The target is a recombinase family protein from Kitasatospora.

Target sequence: MTLSPARARAAIYLRCYPYDRWEMLSQLHALQDHAAALGLACPRVLIDSVGSSCLERAGLRSLLAMAAAGDVDTVLVPGPWAFSLDEPTARSVAGFLHSTGAQVVELPRGLCAA

Starting binder: NEAERILKKYNDKELVKLAEKKDEETKRKARKVLKGEASRKEMREMMKDALEEFITFFLVAEEVKNKEVKKAVYRLLQSLAELSRIAREAAN

Predicted structure:
């Protein structure tokens, strides 16, 4: 739900493997709280929960398209593993986001580690 | 999707060559922009094409297990990101 899209330049990206509703909601709430602390209103929420057999990453594809269009300038994730469990691949995604002028913000480790 | 087509069409050795060819093409485009030889229209097309190729080869990298293919694709992904950055900065 978006009430004022002119100021919504942030997106939250989550990847849930395997799907765990409790863990997903916990991470989402933490990211929403962190975004609020940074003054980022109403982040767009993009979630991928598909396993390794899928050639689709619809959430990630949407994220990259929005960043390339200049519609997102801040991307919040729980950690780089949200992009890929393969570190060089995750680094490549972060690199592409940076190339569009977007920054990637991870949860501070103190906030993640209950 | 295009990643599915590529994965069905090419074996590992052919994927390395494809990624290397695309990497060379990407670097040539970046040099053209840096020399001031690309129009604004060309730079917008380069950014659009770079996004689509990035997504395609990201998915290829996620599916392949061969380390040499992964390495070649990582280089291409880095070059695509660099081209996107160069074109965006030059268009501003």
């Amino acid at each position: 739900m978006t009430l004022s899209p002119a100021r919504a330049r942030a997106a939250i990206y989550l990847r849930c493997y395997p799907y765990d509703r409790w863990e997903m909601l916990s991470q989402l709430h933490a990211l929403q709280d962190h975004a609020a602390a940074l003054g980022l209103a109403c982040p767009r929420v993009l979630i991928d929960s598909v396993g390794s057999s899928c050639l689709e990453r619809a959430g990630l594809r949407s994220l990259l398209a929005m960043a390339a269009a200049g519609d997102v300038d801040t991307v919040l994730v729980p950690g780089p593993w949200a992009f890929s469990l393969d570190e060089p691949t995750a680094r490549s995604v972060a690199g592409f986001l940076h190339s569009t002028g977007a920054q990637v913000v991870e949860l501070p480790r103190g906030l993640c580690a209950a | 999707n295009e990643a599915e087509r590529i994965l069905k069409k090419y074996n590992d050795k052919e994927l390395v060559k494809l990624a290397e060819k695309k990497d060379e093409e990407t670097k040539r485009k970046a040099r053209k922009v840096l020399k001031g030889e690309a129009s604004r229209k060309e730079m917008r097309e380069m950014m659009k094409d770079a996004l689509e190729e990035f997504i395609t080869f990201f998915l290829v990298a996620e599916e392949v297990k061969n380390k040499e293919v992964k390495k070649a694709v990582y280089r291409l992904l880095q070059s695509l990101a660099e081209l996107s950055r160069i074109a965006r900065e030059a268009a501003n």

Every structure and outcome here is a computed prediction, and none has been measured in an experiment.

Q: Binder A50 grazes target F96, and binder E63 rests against target L55. Is the A50F+E63L mutant expected to keep, gain or lose binding?

A: Likely to lose it, so the starting binder remains our working design. F50 finds no steady partner, L63 still meets L55, and binder F58 loses target R57. Neither replacement can be blamed alone.

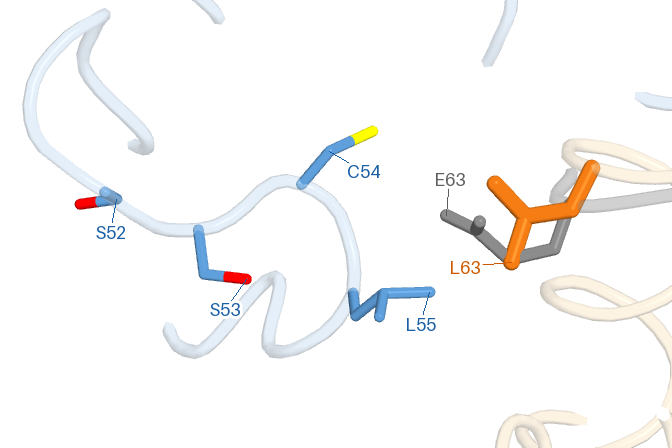
E63L beside target C54 and L55, with the old side chain gray, the new one orange and target residues blue. These views use one predicted model apiece and draw its polar contacts as dashes; the description keeps to bonds found in a majority of the models.

Q: In helix 1, binder E4 also leans on target L55. After E4D, is the binder predicted to attach better?

A: No, about as before, so we keep E4. The shorter aspartate has no stable contact, suggesting that this touch contributes little.

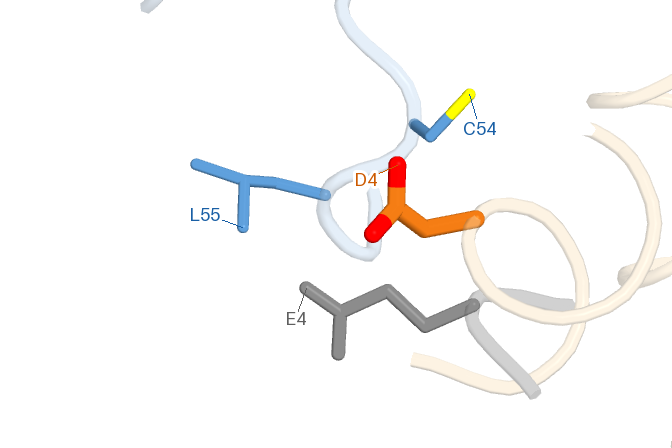
E4D near target C54 and L55.

Q: Binder R88, in helix 4, hydrogen-bonds to the backbone of target S99 and lies against T100. Would R88K lose grip?

A: No, its predicted grip stays the same, and R88 stays too. Lysine bonds to the target's T100 backbone instead, so one long, positive donor seems able to replace another.

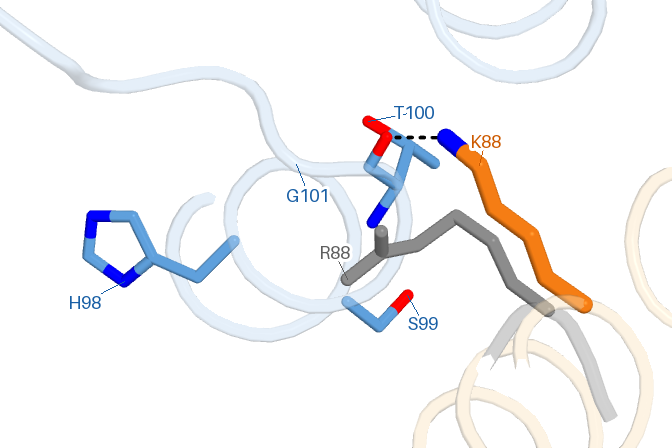
R88K with target S99 and T100.

Q: Binder Y74, in helix 4, hydrogen-bonds to target D86 and touches P88 and T89. Can Y74W out-bind the working design?

A: Yes, it is predicted to, and we carry W74 forward. Tryptophan keeps the P88 contact and hydrogen-bonds to T89 rather than D86. Its broader ring may cover this helical patch better while still offering a donor.

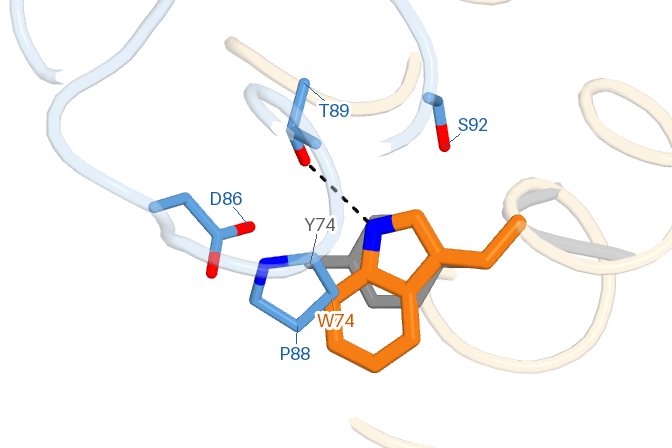
Y74W among target D86, P88, T89 and S92.

Q: Binder N1 and R88 hydrogen-bond to the target backbone at L55 and S99, respectively. Up, down or flat: predicted binding after N1F+R88Y?

A: Far down. Neither aromatic residue settles against the target. Losing backbone bonds at both ends of the binder may be the cost, though we cannot separate the two replacements.

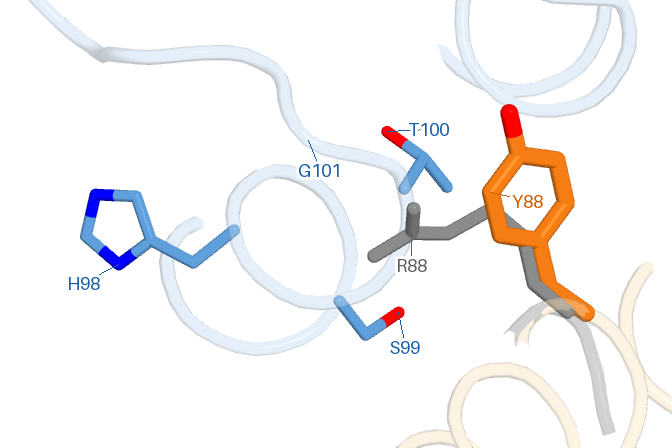
R88Y beside target S99 and T100.

Q: Binder F54, in helix 3, nestles among target L64, S92, V93 and F96. Should we expect F54L to keep, gain or lose binding?

A: Likely to lose a great deal. Of those partners, leucine reaches only F96, while binder S84 gains a hydrogen bond to target S99. Reduced packing may contribute, but need not be the whole explanation.

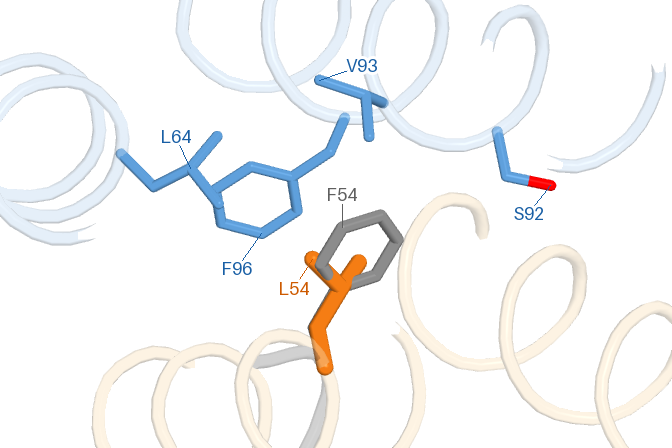
F54L facing target L64, S92, V93 and F96.

Q: Binder L77, in helix 4, sits against target S92. Does the modelled binder attach better after L77M?

A: No, much as before, so L77 remains. Methionine makes the same contact, and binder L7 leaves target L55. Either hydrophobic side chain apparently serves here.

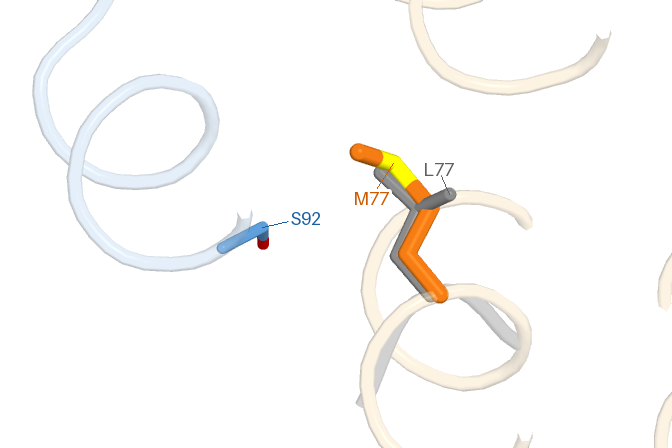
L77M next to target S92.

Q: Binder E62, in helix 3, forms a salt bridge with target R57 and a hydrogen bond with target S84. Would E62K loosen the grip?

A: Yes, the predicted grip loosens greatly. The binder cannot be placed reliably, so we have no new contacts to read. A positive lysine facing arginine probably turns attraction into repulsion.

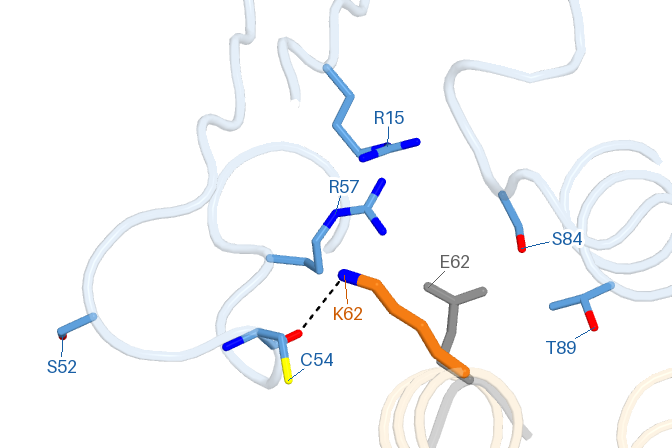
E62K with target R15, R57 and S84.

Q: Binder K70, in helix 4, makes a salt bridge with target D86. Can K70F out-bind the working design?

A: No, it is predicted to fall far short. The ring lies against target D86 and P88. Binder W74 trades its hydrogen bond with target T89 for bonds to S92 and the P88 backbone, and binder Q78 also bonds to S92. These gains seemingly cannot repay the lost charge pair.

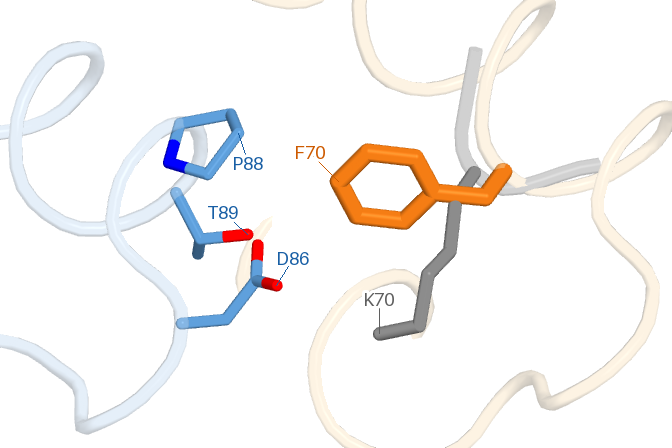
K70F near target D86, P88 and T89.

Q: Binder L51, in helix 3, touches target L64, A65, A68 and F96, while binder E62 holds target R57 and S84. Up, down or flat: computed binding after L51Y+E62Y?

A: Sharply down, with no trustworthy bound arrangement. Tyrosine might crowd the first site and lacks the second's negative charge, but their shares are unknown.

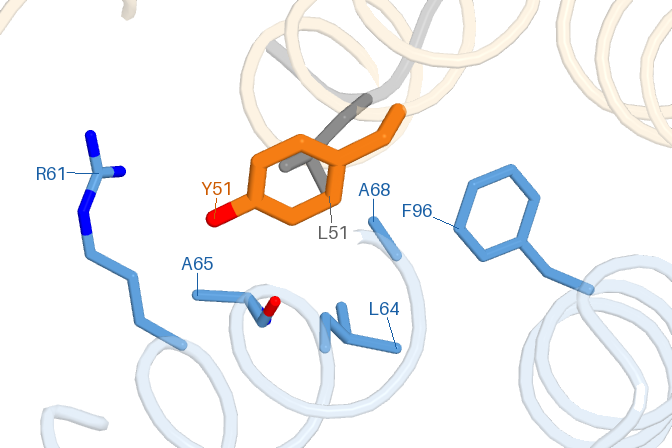
L51Y beside target L64, A65, A68 and F96.

Q: Consider binder L51 alone, on that same nonpolar patch. Is L51Q expected to keep, gain or lose binding?

A: Likely to lose it. Glutamine retains leucine's neighbours, and binder I55 gains target L64. The probable trouble is chemical: an amide gives up water to sit against a greasy surface.

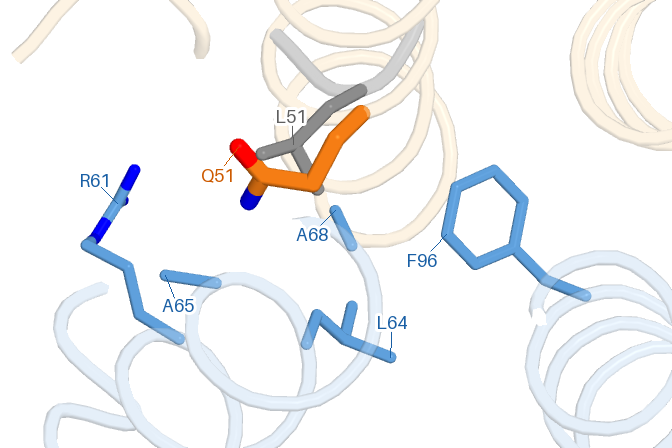
L51Q against target L64, A65, A68 and F96.

Q: Next to binder L51 and its nonpolar contacts, binder E52 forms a salt bridge with target R61. After L51H+E52D, is attachment predicted to improve?

A: No, it becomes much weaker. Histidine keeps leucine's contacts and hydrogen-bonds to the backbone of target A65, but D52 has no lasting partner. Binder I55 gains target L64, and binder S84 bonds to target S99. Burying a polar ring, losing the bridge, or both may outweigh those additions.

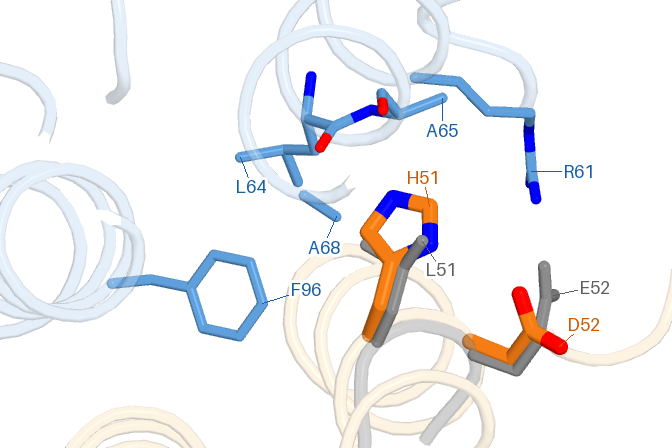
L51H+E52D with target R61, L64, A65 and F96.

Q: Return to binder F54, amid target L64, S92, V93 and F96. Would the F54P mutant lose grip?

A: Yes, its predicted grip loosens. Proline retains only F96, and the binder shifts: its N1, E4 and L7 leave target L55, while its L51, I55 and F58 gain target A69, A65 and R61, respectively. Proline, lacking a backbone NH, may also strain helix 3.

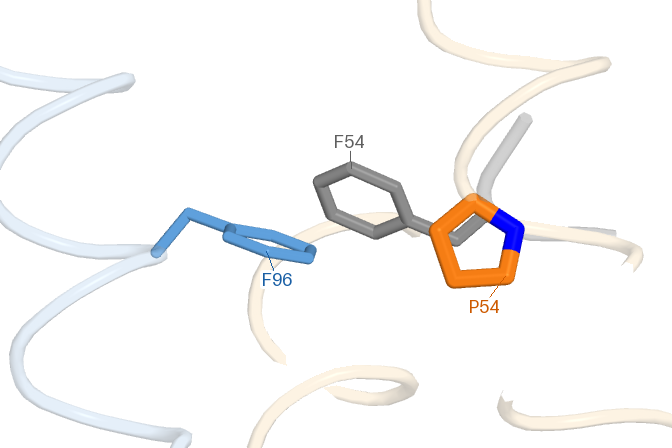
F54P near target F96, with the old binder laid onto the new pose.

Q: Take binder F54 again, with those same partners. Can F54V out-bind the working design?

A: No, the prediction is a tie, and F54 stays. Valine too retains only target F96, and the binder shifts, pulling its N1, E4 and L7 off target L55. Binder F58 gains target R61 and L64, and binder W74 gains target S92. Repacking may compensate, but the contacts at position 54 do not explain why valine fares so much better than leucine.

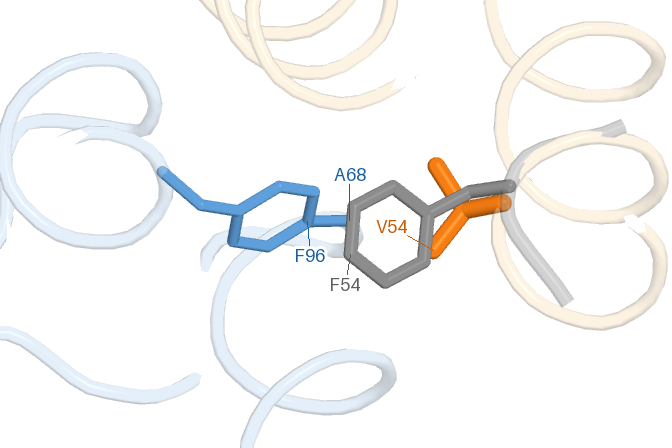
F54V near target A68 and F96, with the old binder overlaid on the new pose.

Q: Binder A61, in helix 3, just brushes target T89, and binder S84, in helix 4, skims target F96 and S99. Up, down or flat: predicted binding after A61V+S84N?

A: Up, and both replacements join the working design. Valine presses against T89, while asparagine meets F96 and hydrogen-bonds to S99. Slightly larger side chains plausibly close small gaps, though neither earns the credit alone.

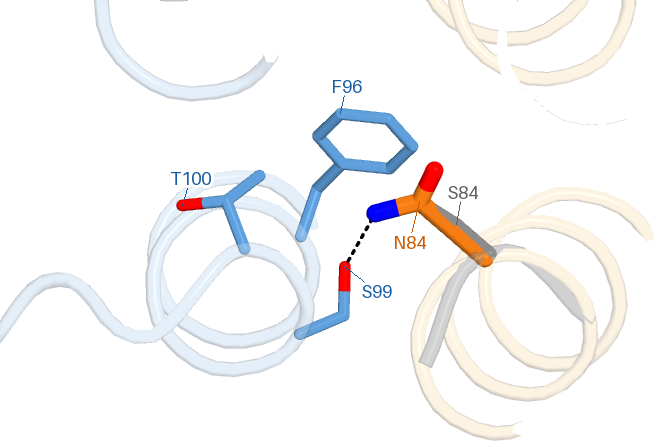
Binder S84N beside target F96, S99 and T100.

Q: Binder N84 now engages target F96 and S99, and binder R88 engages target S99 and T100. Is N84W+R88H expected to keep, gain or lose binding?

A: Likely to keep it, so the working design stands. Tryptophan spreads over target A68, F96, S99 and T100, while histidine makes no steady contact. Binder E52 gains a salt bridge to target R61, and the backbone of binder A81 bonds to target S99. Gains and losses may cancel.

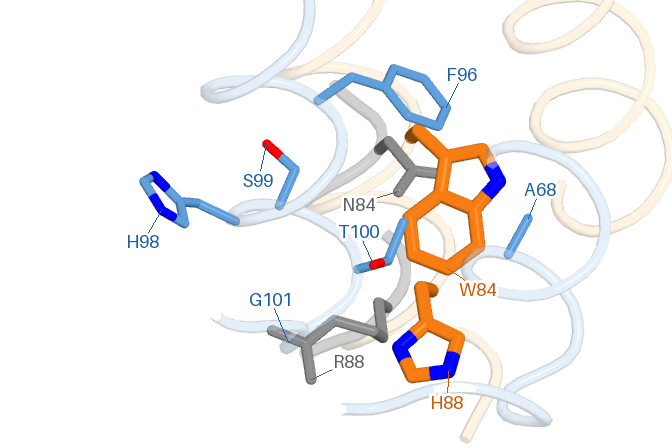
N84W+R88H with target A68, F96, S99 and T100.

The best design carries Y74W+A61V+S84N. It is predicted to bind far better than the start, with a confidently modelled interface.

Final binder: NEAERILKKYNDKELVKLAEKKDEETKRKARKVLKGEASRKEMREMMKDALEEFITFFLVVEEVKNKEVKKAVWRLLQSLAELNRIAREAAN

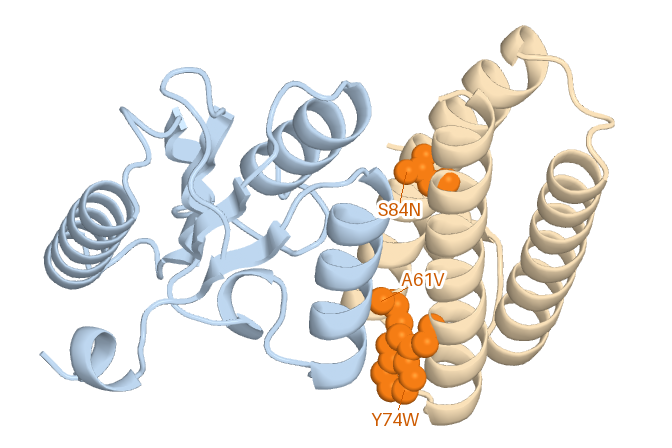
The final complex, with the target pale blue, the binder pale orange and side chains that differ from the start as orange spheres.

What does this target want? The predictions favor an interface carried by binder helices 3 and 4, with nonpolar L51, F54 and F58 covering the surface around target L64, V93 and F96. Beside that core they favor matched charges: an acid at binder 62 for target R15 and R57, and a base at binder 70 for target D86. They also favor tryptophan at binder 74, the pairing of V61 with N84, and a long hydrogen-bond donor at 88.

They argue against polar residues at binder 51, reversing the charge at 62, and trading the charge at 70 for a ring. At 54, valine is tolerated, but leucine and proline are best avoided. Extra contacts alone do not ensure better predicted binding when the chemistry is mismatched.